The starting design was a 66-residue minibinder that laid its first helix across the β-strands of a glyoxalase from Rhodococcus, with its second helix reaching toward a loop at the edge of the site.

Target sequence: MSHFPGLSHVAVTVSDVAASTEWYSRLFDASPVLDEDEESGNYHHTVFALDGGMLFGLHTHGDAQVSGAFDEKRTGVDHIAFGCTQDDLASWVSTLDRLGIAHSGIEHAHYGSGISFRDPDNIALEFFAAPA

Starting binder sequence: SPNYTPAERAQRIKELRIAVLVHQYRLNTLARYAPGGKMDKKHKERAAEITPMLEAAQAELREVLQ

Backbone model:
Amino acid sequence: MSHFPGLSHVAVTVSDVAASTEWYSRLFDASPVLDEDEESGNYHHTVFALDGGMLFGLHTHGDAQVSGAFDEKRTGVDHIAFGCTQDDLASWVSTLDRLGIAHSGIEHAHYGSGISFRDPDNIALEFFAAPA
Amino acid sequence: SPNYTPAERAQRIKELRIAVLVHQYRLNTLARYAPGGKMDKKHKERAAEITPMLEAAQAELREVLQ
Repeated sequence: MSHFPGLSHVAVTVSDVAASTEWYSRLFDASPVLDEDEESGNYHHTVFALDGGMLFGLHTHGDAQVSGAFDEKRTGVDHIAFGCTQDDLASWVSTLDRLGIAHSGIEHAHYGSGISFRDPDNIALEFFAAPA
Repeated sequence: SPNYTPAERAQRIKELRIAVLVHQYRLNTLARYAPGGKMDKKHKERAAEITPMLEAAQAELREVLQ
């Protein structure tokens, strides 16, 4: 019986990679593990290592890039959620407040709890904790 | 392989796993963004620069894990 693999990495296209690199560095409290212009392909990628070895990439595409902010109602990615525990949620609220990042506060439901927020391109992000 | 303490070995393993992932990411992105799915001379030369870095990280990781 085969199992479908988990995610190895995800990448988002950003409008200003320097600004987004700074923003995600503050959020992740980490430096990128890769931050380079790849001139051979006319793109930039900045990569962070998240817990468990998953990689989170910030990409640009040079002249081929399509402009515009993220909108979850456009066909594509709707949101990205980072998994944590219920006990961690208050700490994440404090972190978002300290960073000056607007957010929903902790929203509780029977299936779990979440905090919603936006990156600099309006990409929908979330901390999500399953019930204890 | 070097004579690591348990903590030093664990830290080196972590660093090497990240290095492997990073170089794999670089090669994968280079191939994915090749125009028309076909690497030109510049992409091939860049892949040839990155490949030994990946191989060196993999080789050292195998050595440390023994």

Along the first helix, the binder's Ile18, Leu21 and Val22 met a nonpolar patch around the target's Val33, Leu34 and Gly53. Further on, its Tyr25, Thr29, Leu30 and Tyr33 lay over a region rich in histidine and tyrosine, while its Arg26 and Arg46 paired with target glutamates. All structures and binding effects described here are model predictions, not experimental findings.

The first step was Lys42Ser, in the binder's second helix, where the lysine rested against the target's loop residue Ser40. Predicted affinity was retained from the starting design, which remained the reference, meaning the best design so far. The serine only grazed Ser40, suggesting that this contact was worth little.

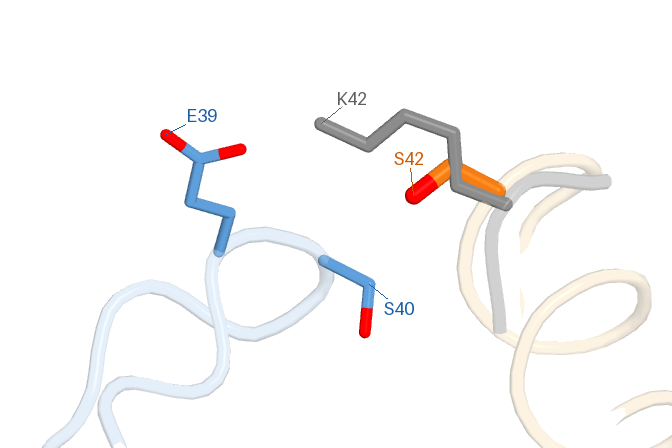
Binder Lys42Ser beside target Glu39 and Ser40, with the old side chain gray, the new one orange and target residues blue. Only one of the repeated predictions is pictured each time, with dashes for its possible hydrogen bonds; the description keeps to bonds found in a majority of the models.

Next came Thr29Asp, in the first helix, where the threonine lay against the target's Tyr43 and His45. Computed affinity after the replacement stood above that of the reference, and this design took over that role. Aspartate kept both contacts and added a hydrogen bond to His45, although binder Leu21 slipped away from target Gly53. A short carboxylate is a good partner for a histidine NH, and that bond probably accounted for the gain.

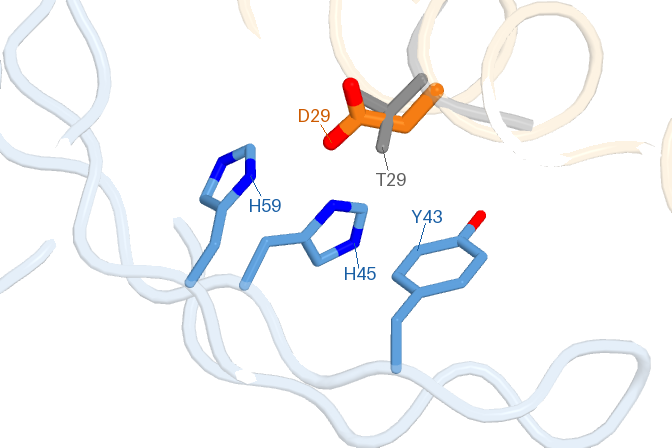
Binder Thr29Asp with target Tyr43, His45 and His59.

Tyr33His replaced a binder ring that touched the target's Tyr43, His59 and His61 and hydrogen-bonded to His59. The prediction was that binding would be compromised. Histidine kept only the Tyr43 contact, apparently being too short to reach the target histidines as the phenol had.

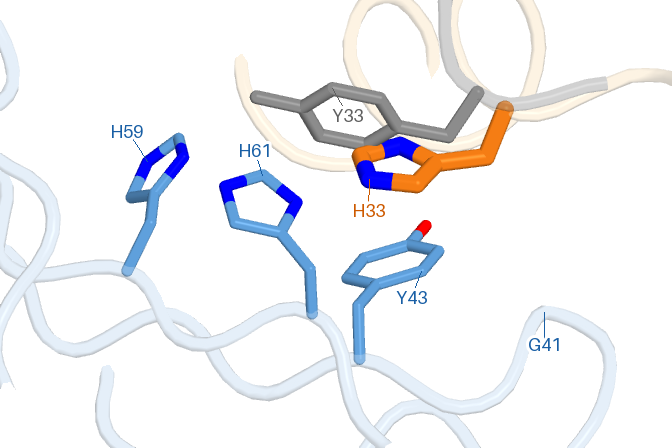
Binder Tyr33His with target Gly41, Tyr43, His59 and His61.

Asp29Ser exchanged the binder's new aspartate, which touched target Tyr43 and bonded to His45, for a small alcohol. Computationally, this binder bound less well than the reference. Serine stayed against Tyr43 but lost His45, so a polar group alone did not seem to suffice.

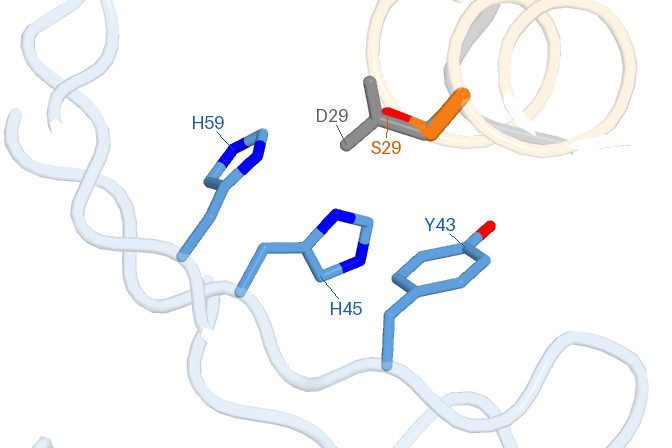
Binder Asp29Ser with target Tyr43, His45 and His59.

Consider then Asp29Glu, which lengthened the same His45-bonded side chain by one methylene. It worsened predicted binding greatly. Glutamate touched target Tyr43 and His59 but no longer His45. Since the charge was unchanged, the placement of the carboxylate was probably what mattered.

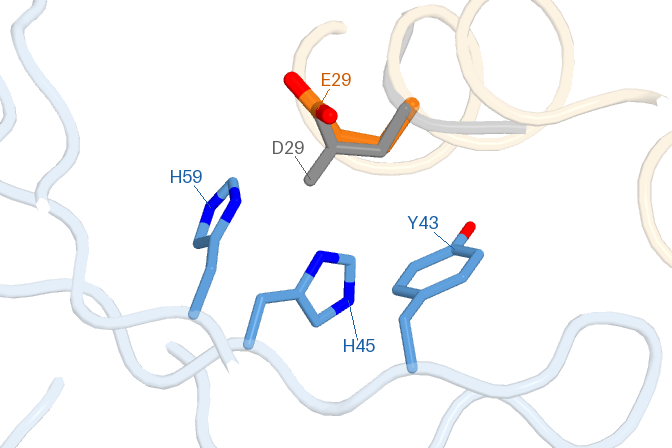
Binder Asp29Glu with target Tyr43, His45 and His59.

Val22Leu enlarged a binder side chain that nestled against the target's Val33 and Leu34. Modelled affinity diminished relative to the reference. Leucine kept both neighbors and also reached target Val47, so the contacts do not explain the loss, though the compact valine may simply have fitted better.

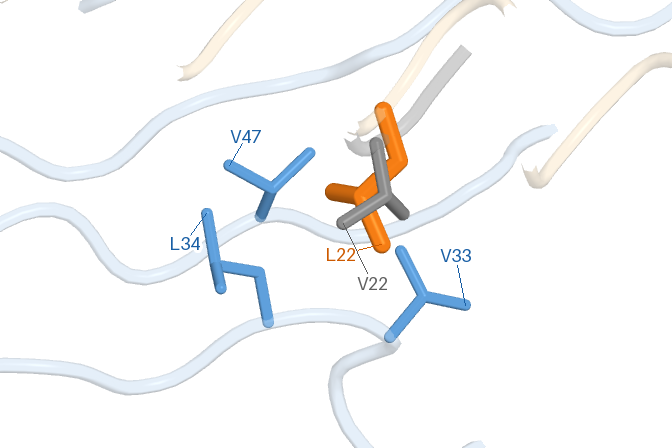
Binder Val22Leu with target Val33, Leu34 and Val47.

Lys42Ala returned to the binder lysine beside target Ser40. Predicted affinity stood level with that of the reference, which was kept. Like serine, alanine merely brushed Ser40, again implying that the long side chain contributed little in this design.

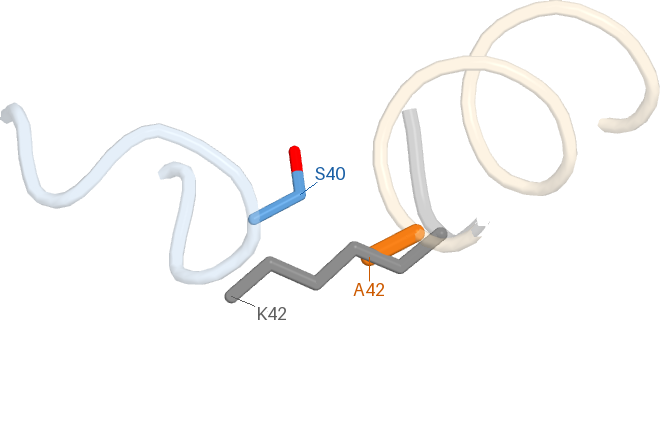
Binder Lys42Ala beside target Ser40.

The following step combined Val22Glu and Asp29Ala, changing the binder's valine on target Val33 and Leu34 and its aspartate on Tyr43 and His45. With both made, binding was expected to be severely compromised. Glu22 kept only Leu34, and Ala29 only Tyr43. Elsewhere, binder Ile18 left target Val33, and binder Arg46 lost its salt bridge to Glu36. A charge on a nonpolar patch and a missing hydrogen bond could each have hurt, but their shares cannot be separated.

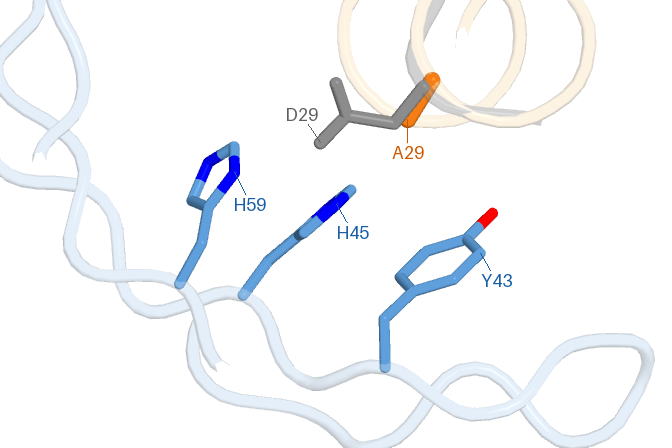
Binder Asp29Ala with target Tyr43, His45 and His59.

Arg26Ile replaced a first-helix arginine that leaned on the target's Leu34 and formed a salt bridge with its Glu36. In the model, this binder compared unfavorably with the reference. Isoleucine preserved the Leu34 contact but had no charge to offer Glu36, which points to the salt bridge as the useful part.

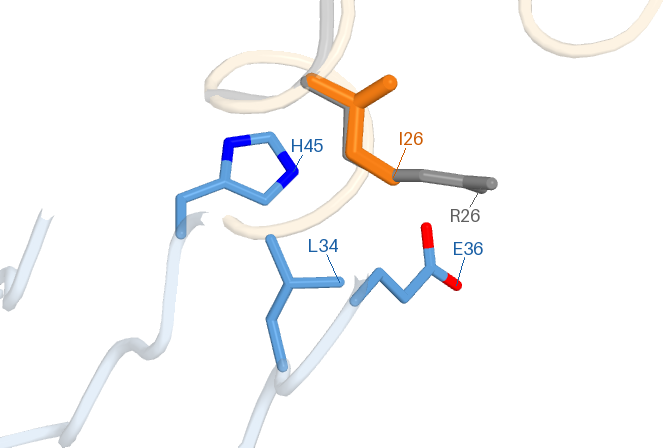
Binder Arg26Ile with target Leu34, Glu36 and His45.

Take next Arg46Met, in the second helix, where the arginine lay along target Glu38 and formed salt bridges with Glu36 and Glu38. This replacement weakened predicted binding. Methionine scarcely reached Glu38, and binder Tyr33 lost its close fit against target His59. A long but neutral side chain was apparently no substitute for a guanidinium between these carboxylates.

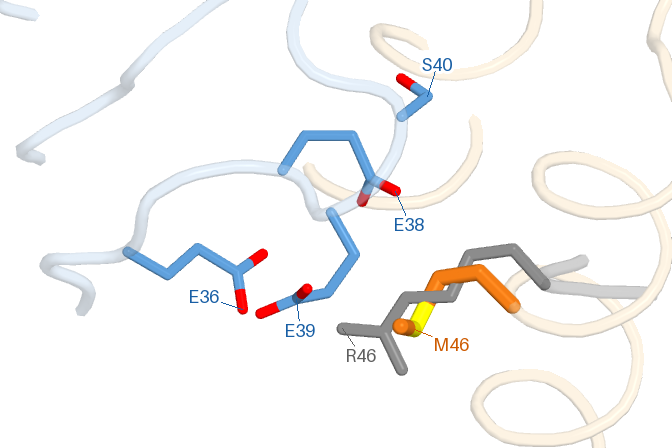
Binder Arg46Met with target Glu36, Glu38, Glu39 and Ser40.

Arg26Ser shortened the binder arginine that engaged target Leu34 and Glu36. Computed affinity fell relative to the reference. Serine made only glancing contact with the target's Leu34, Glu36, Tyr43 and His45. As with isoleucine, the missing salt bridge was the likely cost.

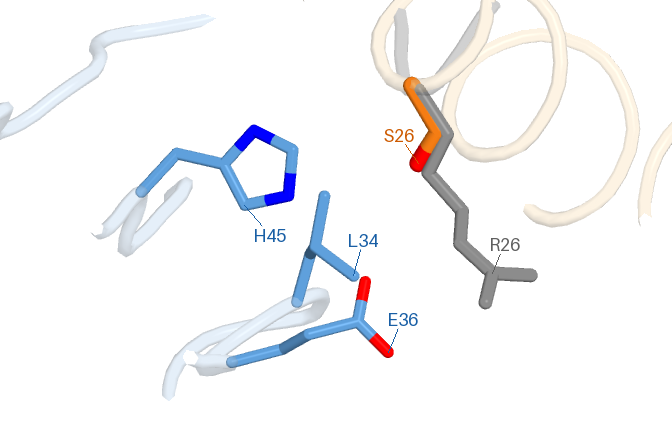
Binder Arg26Ser with target Leu34, Glu36 and His45.

Leu21Lys and His43Ala were made together. In the reference, the binder's Leu21 rested on target Leu55, while its His43, in the second helix, just skimmed target Ser40 and Gly41. Predicted affinity after the pair stood above that of the reference, and this design became the new reference, with Asp29 carried along. Lys21 hydrogen-bonded to the backbone of target Gly53, and Ala43 remained lightly in touch with Ser40. Binder Pro35 also settled against target Gly41, and binder Lys42 gained a salt bridge to Glu39. The lysine may have anchored one end of the site while the smaller alanine let the other close up, but neither replacement was tested alone.

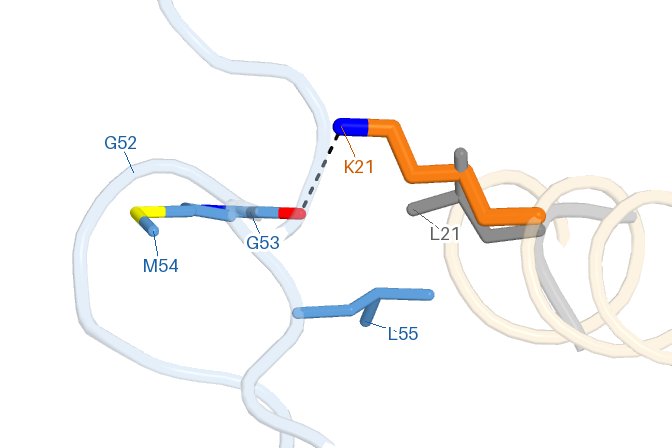
Binder Leu21Lys with target Gly52, Gly53, Met54 and Leu55.

Asn28Tyr put a ring at a first-helix position that had only faint contact with the target's His9. Binding was predicted to be essentially unaffected, and the replacement was not kept. The tyrosine found no stable partner. Binder Lys21 gained contact with target Leu55 as binder Tyr25 lost it, and binder Asp29 gained a backbone hydrogen bond with target Tyr43. These shifts may have roughly cancelled.

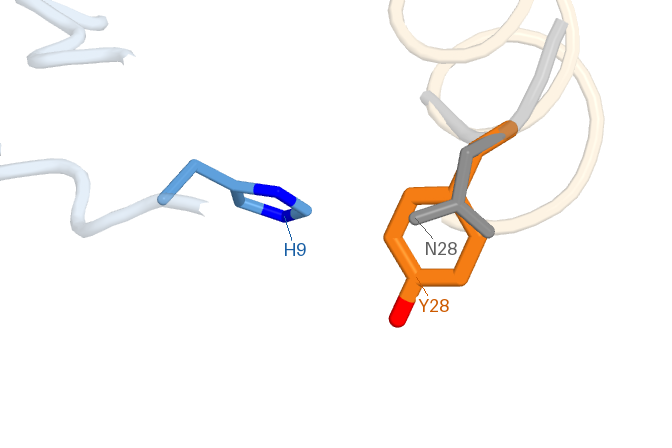
Binder Asn28Tyr near target His9.

Another step paired Ile18Arg with Leu30Lys. The binder's isoleucine had covered target Val33 and Ala49, while its leucine lay against Glu38 and made a backbone hydrogen bond with target Tyr43. Computationally, this binder bound far less well than the reference. Arg18 kept only Val33, and Lys30 traded the leucine's contacts for salt bridges to Glu38 and Glu39. Binder Lys21 gained target Leu55 and a bond to the Ser8 backbone, but binder Tyr33 lost His59 and binder Lys42 lost Glu39. The new charge pairs apparently could not repay the disruption, though neither replacement can be blamed individually.

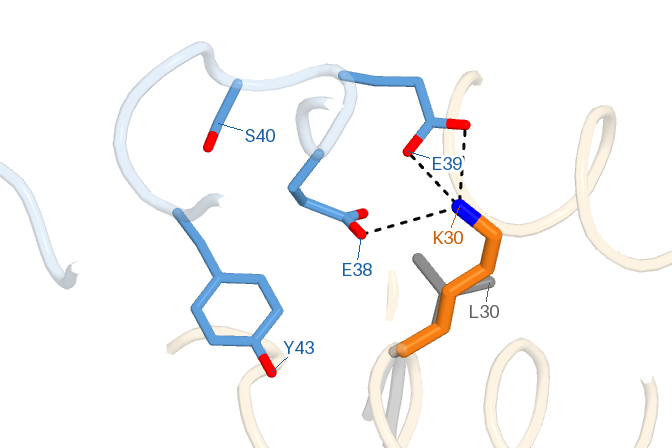
Binder Leu30Lys with target Glu38, Glu39, Ser40 and Tyr43.

Now consider Asp29Ile, a nonpolar substitute for the binder aspartate that touched target Tyr43 and bonded to His45. It worsened modelled binding. Isoleucine touched Tyr43, His45 and His59 but could not make the hydrogen bond, and the binder's Pro35 and Lys42 let go of target Gly41 and Glu39. Broader contact seemed unable to replace the polar one.

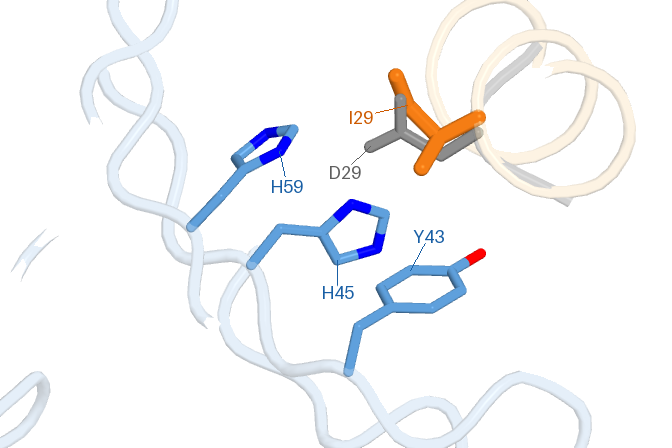
Binder Asp29Ile with target Tyr43, His45 and His59.

Tyr33Gln removed the binder ring that spanned target Tyr43, His59 and His61. Predicted affinity was greatly diminished relative to the reference. Glutamine held only Tyr43, with no hydrogen bond to His59, and the loop contacts of binder Pro35 and Lys42 disappeared too. A flexible amide presumably offered neither the reach nor the flat face of tyrosine.

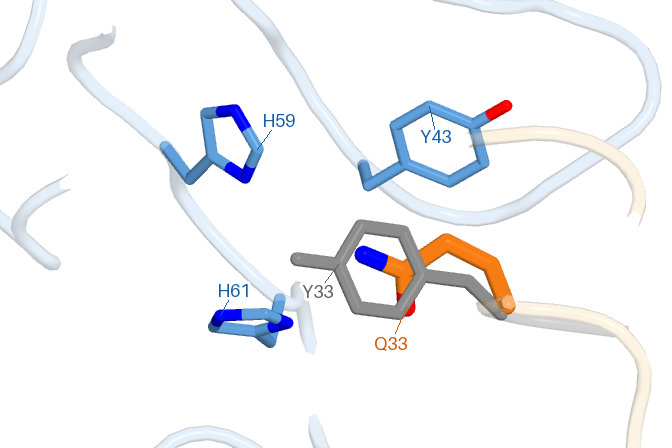
Binder Tyr33Gln with target Tyr43, His59 and His61.

Asp29Tyr introduced a large aromatic where the binder's aspartate met target Tyr43 and His45. Computed affinity afterward stood far below that of the reference. Like glutamate, tyrosine touched Tyr43 and His59 while losing His45, and binder Pro35 left target Gly41. Both side chains probably overshot the spot that aspartate filled.

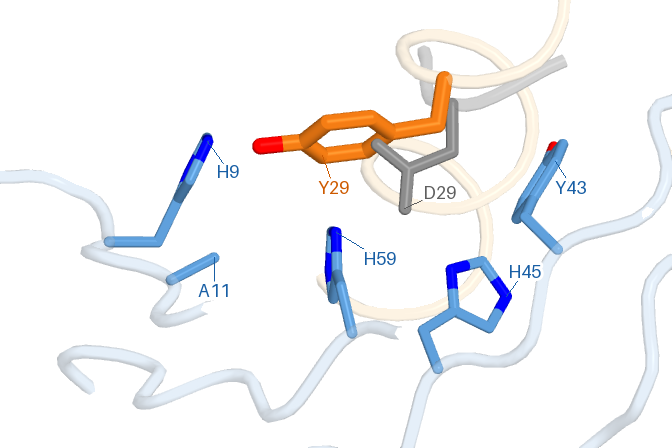
Binder Asp29Tyr with target His9, Ala11, Tyr43, His45 and His59.

Arg46Trp placed an indole at the binder position that bridged target Glu36 and Glu38. The prediction was that binding would be badly compromised. The model could not place this variant reliably on the target, so its contacts are unknown. Tryptophan, like methionine, cannot form the salt bridges, and its bulk may have added to the penalty.

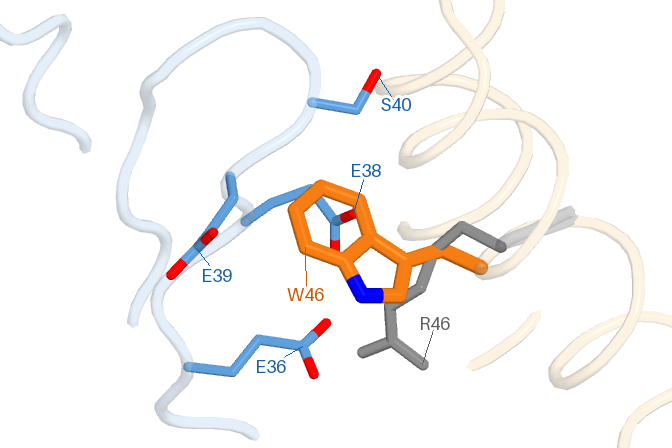
Binder Arg46Trp, laid onto the earlier design's pose, with target Glu36, Glu38, Glu39 and Ser40.

Tyr33His was then tried in the reference carrying Lys21 and Ala43, where the binder's tyrosine still touched target Tyr43, His59 and His61. In the model, this binder compared unfavorably with the reference. Histidine again kept only Tyr43, and binder Pro35 and Lys42 lost their loop contacts. Seeing the same result in both backgrounds suggests that aromatic character was not enough without the reach to His59.

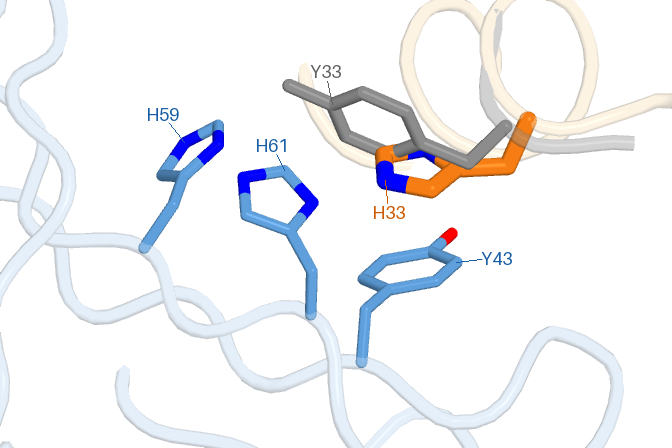
Binder Tyr33His with target Tyr43, His59 and His61.

The best design overall therefore carried Thr29Asp, Leu21Lys and His43Ala. It was predicted to bind far better than the starting design, with a confidently modelled interface.

Final binder sequence: SPNYTPAERAQRIKELRIAVKVHQYRLNDLARYAPGGKMDKKAKERAAEITPMLEAAQAELREVLQ

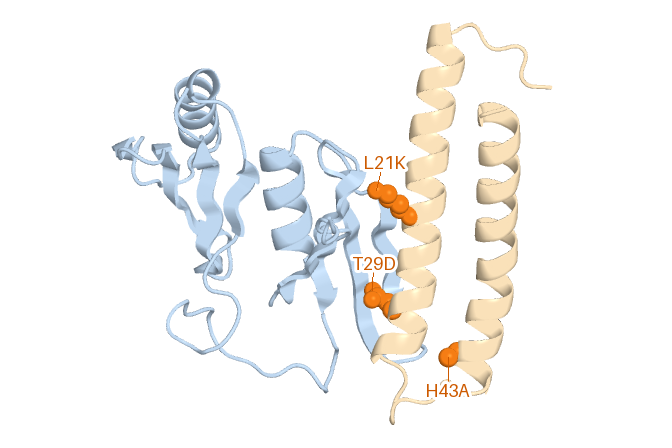
The final complex, with the target pale blue, the binder pale orange and the side chains that differ from the start as orange spheres.

For this target, the predictions favor a helix that presents precisely sized side chains to the histidine-rich strands. Binder position 29 did best as aspartate, hydrogen-bonded to target His45, and smaller, longer and nonpolar alternatives all fared worse. Position 33 preferred tyrosine, which reached target His59 and His61 where histidine and glutamine did not. Binder Tyr25 lay across the target's His9, His45, Val47, Leu55 and His59 and hydrogen-bonded to His59; it looks central, although it was never varied.

At the acidic edge, the predictions favor arginines at binder positions 26 and 46, paired with target Glu36 and, for Arg46, Glu38 as well. Neutral replacements there are best avoided. The nonpolar patch around target Val33 and Leu34 appears to suit Ile18 and the compact Val22, with Leu30 worth keeping further along the helix, though charges at these positions were tested only in paired replacements. Binder Lys21, bonded to the target's Gly53 backbone, and a small Ala43 were favored as a pair. Position 28 tolerated a ring, and position 42 tolerated small residues, at least before its salt bridge to target Glu39 appeared. Throughout, added bulk or contact tended not to help, and the predictions favored keeping the specific hydrogen bonds and salt bridges intact.